Designing a minibinder for the SOUL heme-binding protein from Rhodobacterales

Target sequence: MKSFVLIAALALACPAVAETYGKYETPQYSVLEQDGSFEIRQYEPALMAEVTVRSSQSGALRQGFQILAGYIFGGNTSAANVAMTSPVAQAPAENIAMTSPVTQTGGDGLWTVQFMMPSQYTMDTLPEPKNDAIRFVMSHPGRQVAVRFSGWAGSGRLVAKEAELRAYAAREGLNITGPAQYLIYDDPLTLPWQRRNEVALPIE

Starting binder sequence: DEDERLVEAASAAARRVSRAFLAENGERDAKSFLELFKELSRIVAVYSRGKSVDHRMEIYMAVWQALDDVMDDDDDDDDDDQ

The two are predicted to dock like this:
């Protein structure tokens, strides 16, 4: 039960933030092109836990994060070893490693927030969530164009970076195939200049 | 109930610290932000001591919302017409 204390200390101490920062599993991708803060990436599929929330962008990010974090930190019933013994409440809760980034997509007051599940999990091995709002999906493999930025990422700045990315995609002749995703790589109590934030658009 | 009172107290403490930071610091440098975030971490630790994982998460989320609320108010000041 040192997890919270370690996370909080790491998030608020500059050296400790760097250790936690570098230890989270992330979605796998290769970089196809890089142009300053813009990248074109080929993503591999990943298993995602998600929840949809009706709220403002920032409210939904917080609520979605809370729901999904609750799941990975014990708000679940393990799928493993049901076969063995049993009339007991056999399926103990499981601690699942946090990954990065948190992904958000949506608009008009309705937002979907996602965590990537660690790559060791499959649909068959995922613990059952106690919160029935949580769904699991496989992300599609594919190309995305992304813009990276640091600093405070309020909703206005995310919208502005989305517009910048859409202009870049148009200039480069990229065919956008779906909605923007906001990628928040860091714990919310991370110093602004140490944050990695991105907006991404799926492309052909 | 005591858990709800602790969440509200943590939120209020985080708001006070964040607003004091904005009011007292003309320089928004790394040292000043580090001190703010140390205070926010202390608030989380103090109000979470001895609590379940779920309650510690509620405290963390309340502190996060308080910080965001205060910083959003400051962003509105930066929107004046130039």
């Amino acid at each position: 039960m040192k997890s919270f204390v370690l996370i909080a200390a790491l998030a608020l101490a500059c050296p400790a933030v760097a250790e936690t920062y570098g230890k989270y599993e992330t979605p796998q991708y290769s970089v196809l092109e890089q142009d300053g803060s813009f990248e074109i990436r080929q993503y591999e599929p990943a298993l995602m836990a998600e929840v949809t929330v009706r709220s403002s962008q920032s409210g939904a990010l917080r609520q979605g994060f809370q729901i999904l974090a609750g799941y990975i930190f014990g708000g679940n019933t393990s799928a493993a070893n049901v076969a063995m013994t049993s009339p007991v409440a056999q399926a103990p809760a499981e601690n699942i490693a946090m990954t990065s980034p948190v992904t958000q997509t949506g608009g008009d007051g309705l937002w979907t927030v996602q965590f990537m599940m660690p790559s060791q999990y499959t649909m068959d091995t995922l613990p059952e969530p106690k919160n029935d709002a949580i769904r699991f999906v496989m992300s599609h493999p594919g190309r995305q164009v992304a813009v990276r930025f640091s600093g405070w990422a309020g909703s206005g700045r995310l919208v502005a970076k989305e517009a910048e990315l859409r202009a870049y995609a148009a200039r480069e002749g990229l065919n956008i195939t779906g909605p923007a995703q906001y990628l928040i790589y860091d714990d919310p109590l991370t110093l602004p200049w140490q944050r990695r934030n991105e907006v991404a658009l799926p492309i052909e | 109930d005591e858990d709800e009172r602790l969440v509200e107290a943590a939120s209020a403490a985080a708001r006070r610290v964040s607003r004091a930071f904005l009011a007292e610091n003309g320089e928004r440098d790394a040292k000043s932000f580090l001190e703010l975030f140390k205070e926010l971490s202390r608030i989380v630790a103090v109000y979470s001591r001895g609590k379940s994982v779920d309650h510690r998460m509620e405290i963390y989320m309340a502190v996060w919302q308080a910080l965001d609320d205060v910083m959003d108010d400051d962003d509105d000041d930066d929107d004046d017409d130039q």

All structures and changes in binding described here are computed predictions, and none was measured.

Trial 1. What happens when R56F and M61H are made in the binder's helix 3? Prediction: Affinity decreases, and no reliable bound structure emerges. Binder Arg56 has no lasting contact to lose, whereas Met61 lies against the target's Arg62, Phe65 and Gln66. A stiffer, more polar histidine may suit that patch less than a flexible methionine, though either mutation could be responsible. The starting design is kept.

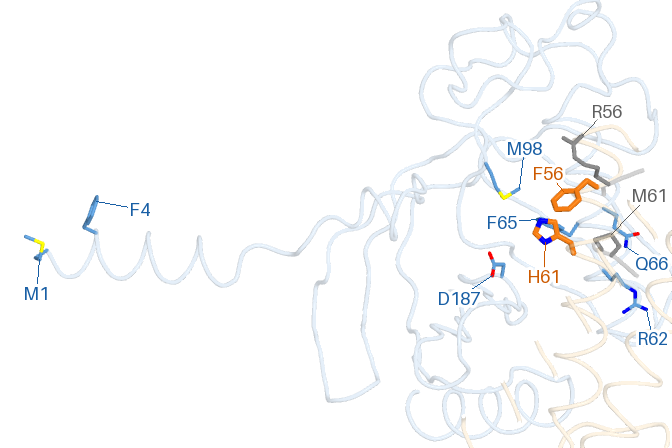
M61H and R56F, with old side chains in gray, new ones in orange and target residues, including Arg62, Phe65 and Gln66, in blue. Here and below, any dashes link polar atoms that lie close in one sampled model; some don't hold up in repeat predictions, and the text doesn't count them.

Trial 2. How does the starting design respond to L40K in helix 2 and E58R in helix 3? Prediction: The pair destabilizes the complex, leaving the binder's placement uncertain. Binder Leu40 rests on target Leu189, while Glu58 only grazes target Gln66. Putting a charge into a leucine-to-leucine contact could be costly, but without a dependable structure this is conjecture. Neither mutation is retained.

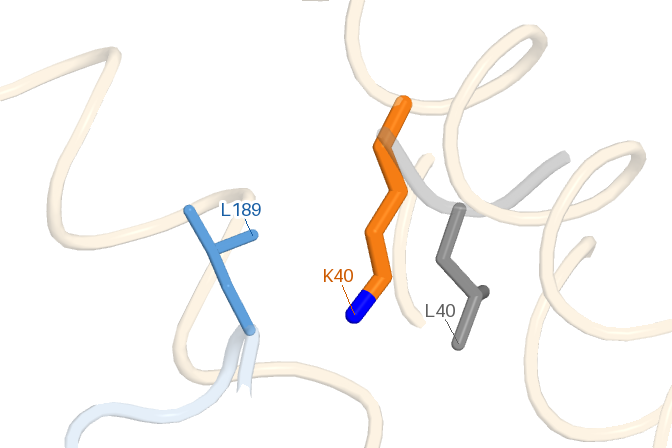
L40K and the target's Leu189.

Trial 3. What does S41K, in helix 2, do on its own? Prediction: Affinity increases greatly. The binder's short serine makes no consistent contact, but lysine reaches the target's Leu189. Lysine carries its charge at the end of a long hydrocarbon stem, which probably lets it cover a nonpolar surface while keeping its tip in water. This becomes the best design so far.

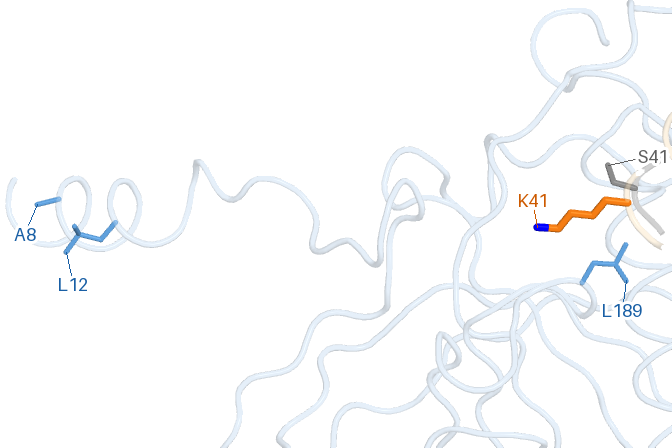
S41K with target residues including Leu189.

Trial 4. What follows from R28W in a binder loop and M57F in helix 3? Prediction: Affinity decreases. Binder position 28 makes no steady contact as either residue. Met57 touches the target's Ala69 and Phe73, and phenylalanine adds Phe65 and Gln66. The wider contact does not explain the loss, although a rigid ring might fit this target helix less comfortably than methionine. Both mutations are dropped.

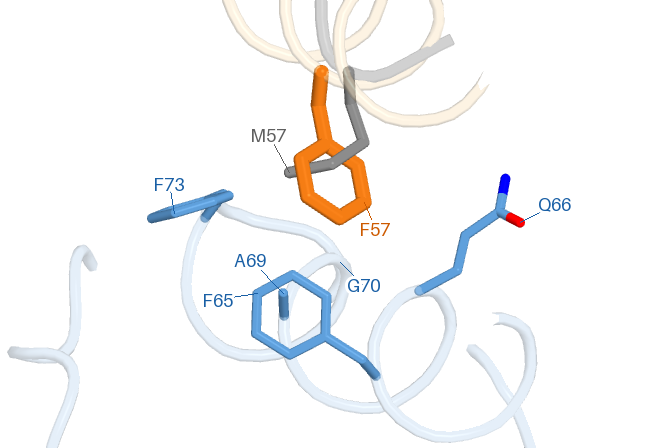
M57F with the target's Phe65, Gln66, Ala69, Gly70 and Phe73.

Trial 5. How does F37I, in helix 2, affect the best design so far? Prediction: It destabilizes the complex. The binder's phenylalanine spans target Trp152 and the loop from Leu189 to Pro192, whereas isoleucine reaches only Leu189. With these neighboring binder residues, the smaller side chain seems to leave nonpolar surface uncovered. Phe37 stays in this trial.

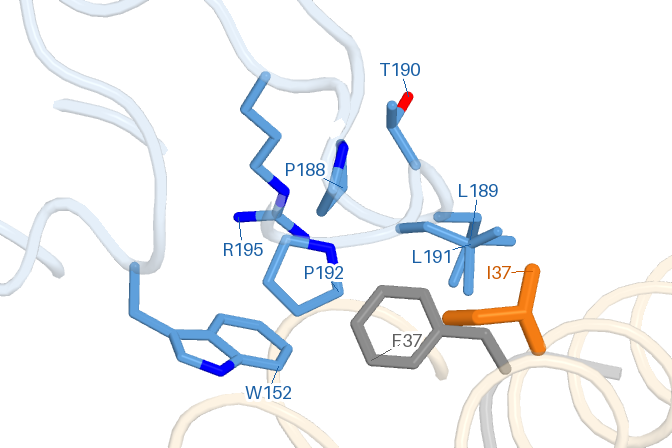
F37I with the target's Trp152 and residues from Pro188 to Pro192.

Trial 6. What is the effect of F33V and L34R, side by side in helix 2? Prediction: Affinity increases. Binder Val33 keeps the phenylalanine's contacts with target Pro192 and Trp193. Arg34 still meets target Leu191, as leucine did, and also reaches Trp193. Arginine can lie favorably against an aromatic ring, and valine may cover its site with less crowding, but this trial cannot apportion the credit. Both are carried forward.

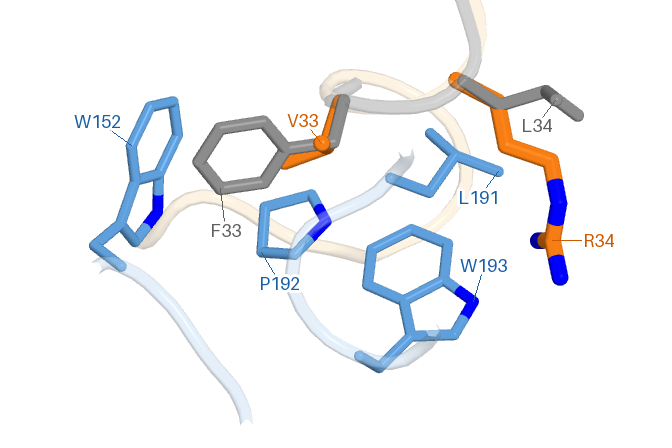
F33V and L34R with the target's Trp152, Leu191, Pro192 and Trp193.

Trial 7. What comes of W64D and D69E in helix 3? Prediction: Together they stabilize the complex, and the binder shifts position. Binder Trp64 lay against the target's Leu61, Arg62, Phe65 and Pro188. Asp64 instead touches Pro188 and Leu189, hydrogen bonds to the Leu189 backbone and forms a salt bridge with Arg195. Binder Asp69 only brushed target Arg62, while Glu69 meets Gly154 and hydrogen bonds to Ser155, including its backbone. Elsewhere, binder Tyr60 loses its hydrogen bond to target Asp187, binder Asp54 gains one to target Gln66, and binder Val53 reaches target Phe73. The benefit may come from the new polar pairings or from the repositioning as a whole. Both mutations are adopted.

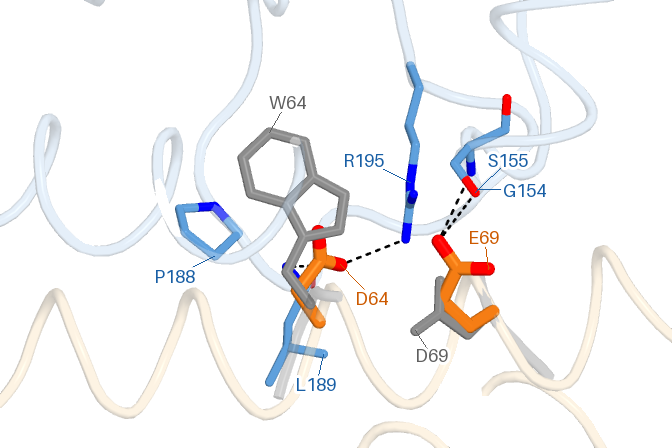
W64D and D69E, with the old binder laid onto the new pose, and the target's Gly154, Ser155, Pro188, Leu189 and Arg195.

Trial 8. How does the design fare with K41D in helix 2 plus E58M and A62I in helix 3? Prediction: Affinity decreases. Binder Asp41 hardly reaches target Leu189, which lysine covered. Met58 keeps target Gln66 but gives up glutamate's salt bridge to Arg62, a residue that binder Ile62 now contacts more fully than alanine did. Binder Asp54 also loses its hydrogen bond to target Gln66. Given trial 3, shortening residue 41 is a plausible cause, though it is not isolated. All three are discarded.

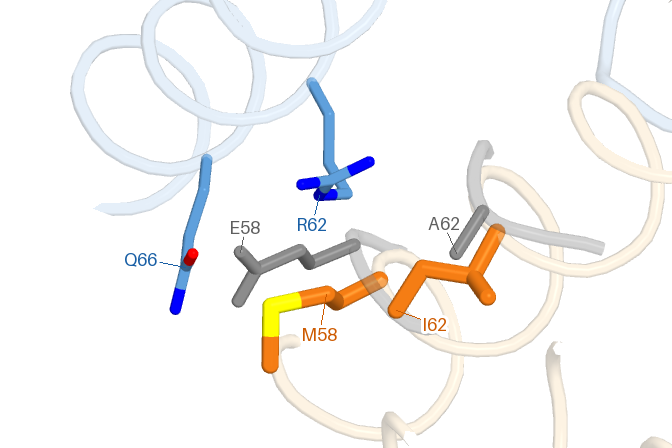
E58M and A62I with the target's Arg62 and Gln66.

Trial 9. What results from R28Y in the loop, F37I in helix 2 and Y60A in helix 3? Prediction: Affinity increases. Binder residue 28 only skims target Trp152, before and after. Ile37 keeps just Leu189 and Leu191 of the phenylalanine's target partners, and Ala60 keeps Pro188 but loses Leu189. Meanwhile, binder Val33 gains target Trp152. Removing two large rings may let the helices settle differently, but the contacts give no clear explanation. Since F37I alone was unfavorable in trial 5, its effect appears to depend on its surroundings. All three join the best design so far.

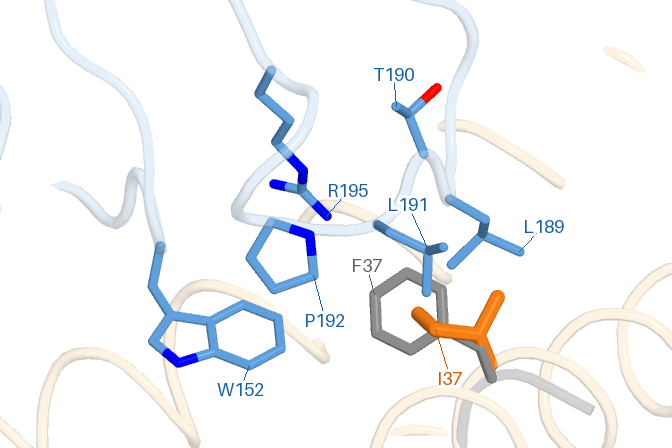
F37I with the target's Trp152, Leu189 to Pro192, and Arg195.

Trial 10. What do D68T and D72T do in helix 3? Prediction: Affinity is about the same. Binder Thr68 trades aspartate's Ala153 contact and Arg195 salt bridge for contact with target Trp152. Thr72 loses the hydrogen bond to the backbone of target Arg157 and only grazes Trp152 and Gly154. Binder Glu69 also lets go of target Ser155. These polar links may contribute little overall, perhaps because water is an equally good partner. The aspartates stay.

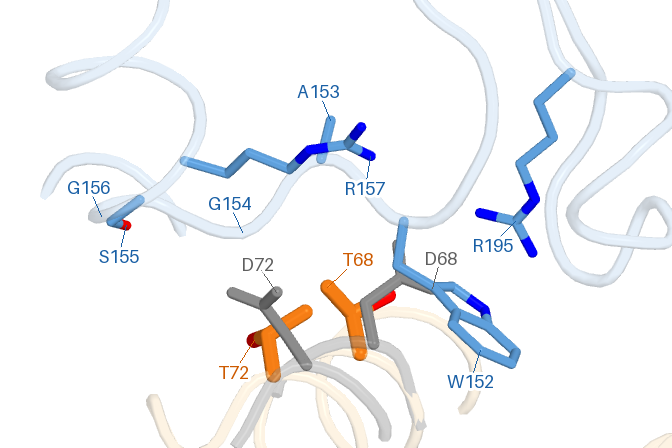
D72T and D68T with the target's Trp152 to Arg157 and Arg195.

Trial 11. How do E58V and D64N, both in helix 3, affect binding? Prediction: The complex is about as stable as before. Binder Val58 still touches target Arg62 and Gln66, without the salt bridge, and binder Gln65 gains a hydrogen bond to Arg62. Binder Asn64 preserves aspartate's contacts with target Pro188 and Leu189, including the backbone hydrogen bond, and replaces the Arg195 salt bridge with a hydrogen bond. Shape and hydrogen bonding therefore seem to matter more than charge at 64. The pair is not adopted.

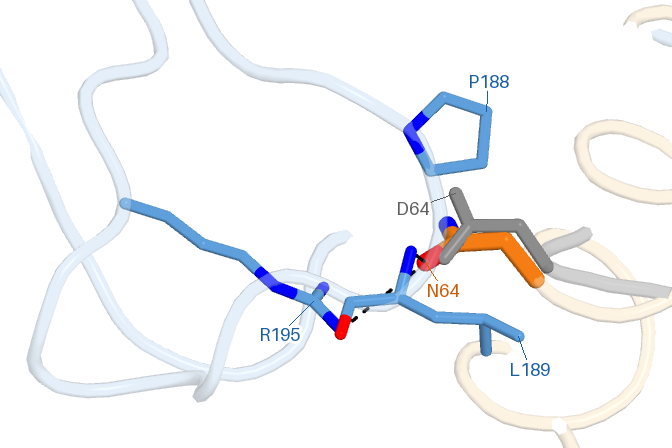
D64N with the target's Pro188, Leu189 and Arg195.

Trial 12. What happens with V33F in helix 2 and D54E in helix 3? Prediction: This combination destabilizes the complex. Binder Phe33 touches the same target residues as valine, Trp152, Pro192 and Trp193, but its neighbor Arg34 loses Trp193. Binder Glu54 stays against target Gln66, Ala69 and Gly70 without aspartate's hydrogen bond to Gln66. Crowding by the ring or loss of that bond could each be the cause. Val33 and Asp54 remain.

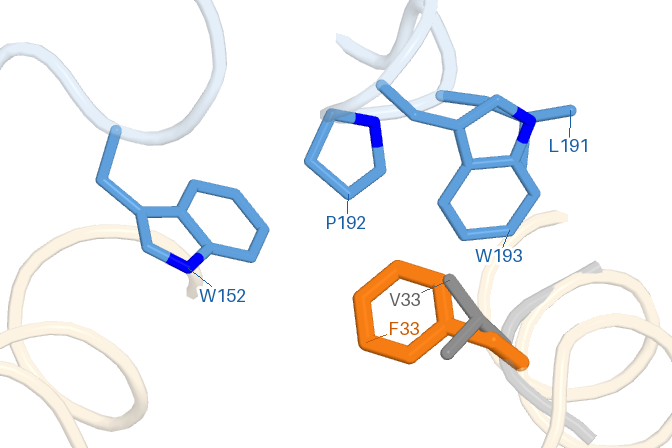
V33F with the target's Trp152, Leu191, Pro192 and Trp193.

Trial 13. What is the effect of V53P, early in helix 3? Prediction: Affinity hardly changes. Proline rests on target Phe73 just as valine does, although binder Met57 slips off target Ala69. Proline often disrupts the middle of a helix but is readily accepted near its start, which may explain the tolerance. Val53 is kept.

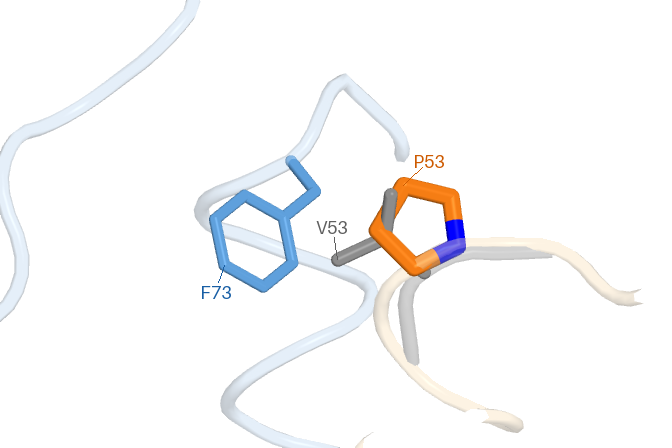
V53P and the target's Phe73.

Trial 14. How does the design respond to H55I and E69L in helix 3? Prediction: There is no clear change in affinity. Binder Ile55 takes over histidine's contact with target Gln66. Leu69 loses glutamate's hydrogen bonds to target Ser155 and finds no steady partner. As in trial 10, those bonds look dispensable, which hints that W64D mattered more in trial 7. Neither mutation is carried forward.

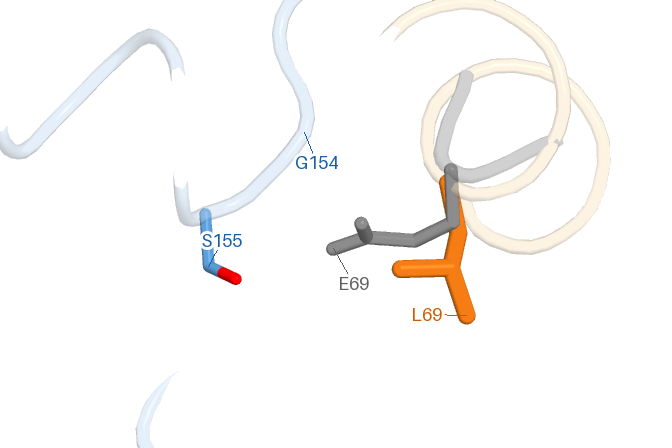
E69L with the target's Gly154 and Ser155.

Trial 15. What follows from L40E and K41H in helix 2, with M71I in helix 3? Prediction: Affinity decreases. Binder residues 40 and 41 both still touch target Leu189, and His41 adds a hydrogen bond to its backbone. Ile71 meets target Trp152, as methionine did. Retained contacts need not be equally favorable: glutamate puts a charge against a nonpolar side chain, echoing L40K in trial 2, and histidine lacks lysine's long stem. No single cause can be assigned, and all three are dropped.

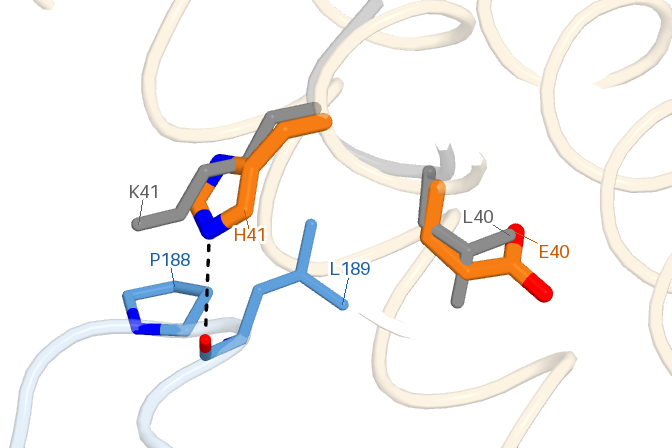
K41H and L40E with the target's Pro188 and Leu189.

Trial 16. What does D54E, in helix 3, do by itself? Prediction: Stability is essentially unchanged. The binder's glutamate lies against target Gln66, Ala69 and Gly70 and again lacks aspartate's hydrogen bond to Gln66. That bond appears to be worth little, which points to V33F as the likely source of the loss in trial 12. Asp54 stays.

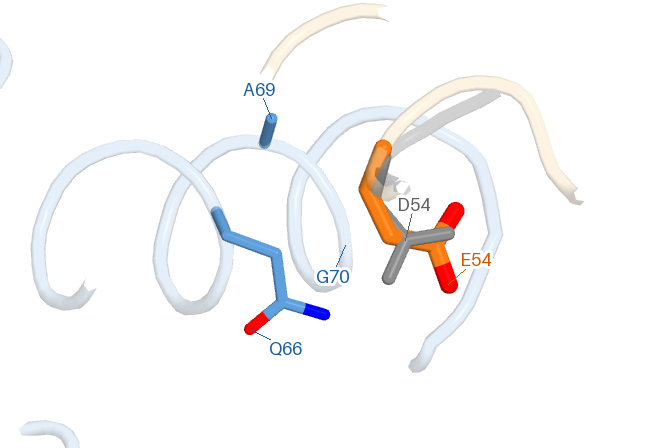
D54E with the target's Gln66, Ala69 and Gly70.

Trial 17. What comes of E58I, M61F and D68T in helix 3? Prediction: Affinity stays roughly level. Binder Ile58 keeps target Gln66 but loses Arg62. Phe61 holds methionine's contacts with target Leu61, Arg62 and Phe65 and adds Pro188. Thr68 touches target Trp152 and Ala153, with a hydrogen bond to Arg195 replacing the salt bridge. Position 61 seems to accept either large nonpolar side chain, though gains and losses could be canceling. None is retained.

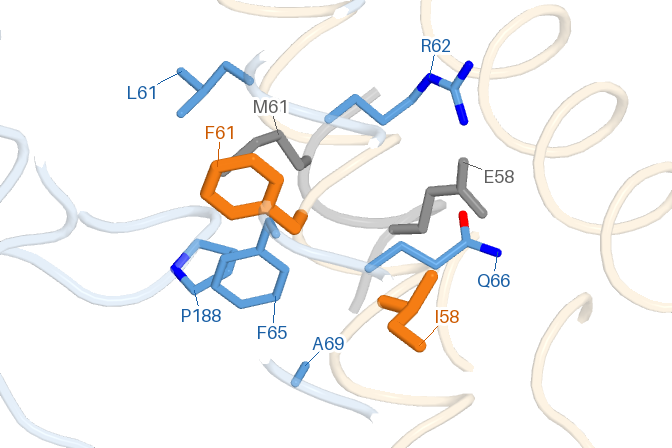
M61F and E58I with target residues including Leu61, Arg62, Phe65, Gln66 and Pro188.

Trial 18. How do V53Q and D68N, in helix 3, affect the complex? Prediction: They leave its stability much as it was. Binder Gln53 contacts target Phe73, as valine does. Asn68 stays on target Ala153 and gains a hydrogen bond to its backbone while losing the Arg195 salt bridge. Neither position appears demanding, and the best design so far stands.

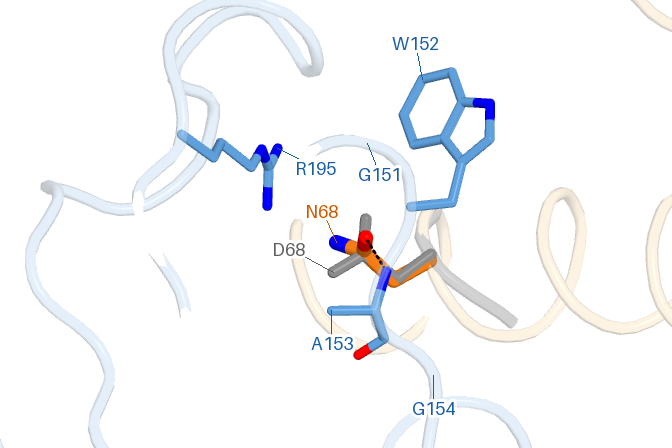
D68N with the target's Gly151 to Gly154 and Arg195.

The best design overall comes from trial 9 and carries R28Y, F33V, L34R, F37I, S41K, Y60A, W64D and D69E. Its predicted affinity is far higher than the starting design's, and its interface is modelled with confidence.

Final binder sequence: DEDERLVEAASAAARRVSRAFLAENGEYDAKSVRELIKELKRIVAVYSRGKSVDHRMEIAMAVDQALDEVMDDDDDDDDDDQ

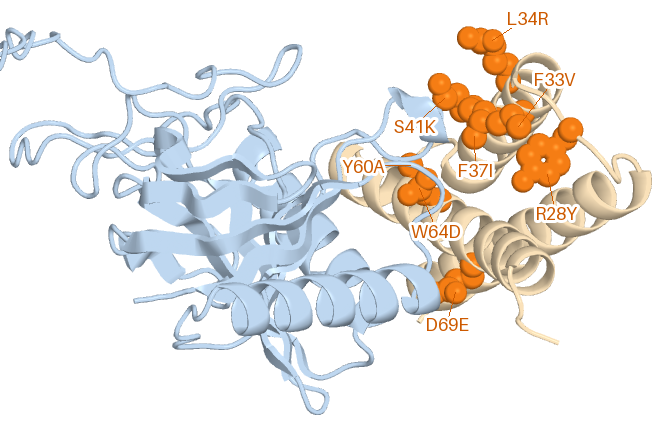
The final complex, with the target in pale blue, the binder in pale orange and side chains that differ from the start as orange spheres.

The predictions favor covering the target's Leu189 to Trp193 stretch with binder helix 2: compact valine at 33, arginine at 34, leucine at 40 and long-stemmed lysine at 41, the clearest single gain. Isoleucine at 37 is favored only in combination with other changes. On helix 3, they favor nonpolar residues at 57 and 61 against target Phe65 and its neighbors, with methionine serving at both, and accommodate alanine at 60 beside target Pro188. Binder Leu67 and Met71 cover target Trp152. At 64, a small polar residue, aspartate or asparagine, links the target's Leu189 backbone and Arg195.

Binder positions 53, 54, 55, 58, 68, 69 and 72 tolerate substitutions, and their hydrogen bonds and salt bridges seem to add little predicted affinity. The predictions argue against phenylalanine at 33 and a short side chain at 41. More tentatively, because these were tested only alongside other mutations, they disfavor a charge at 40, phenylalanine at 57 and histidine at 41 or 61.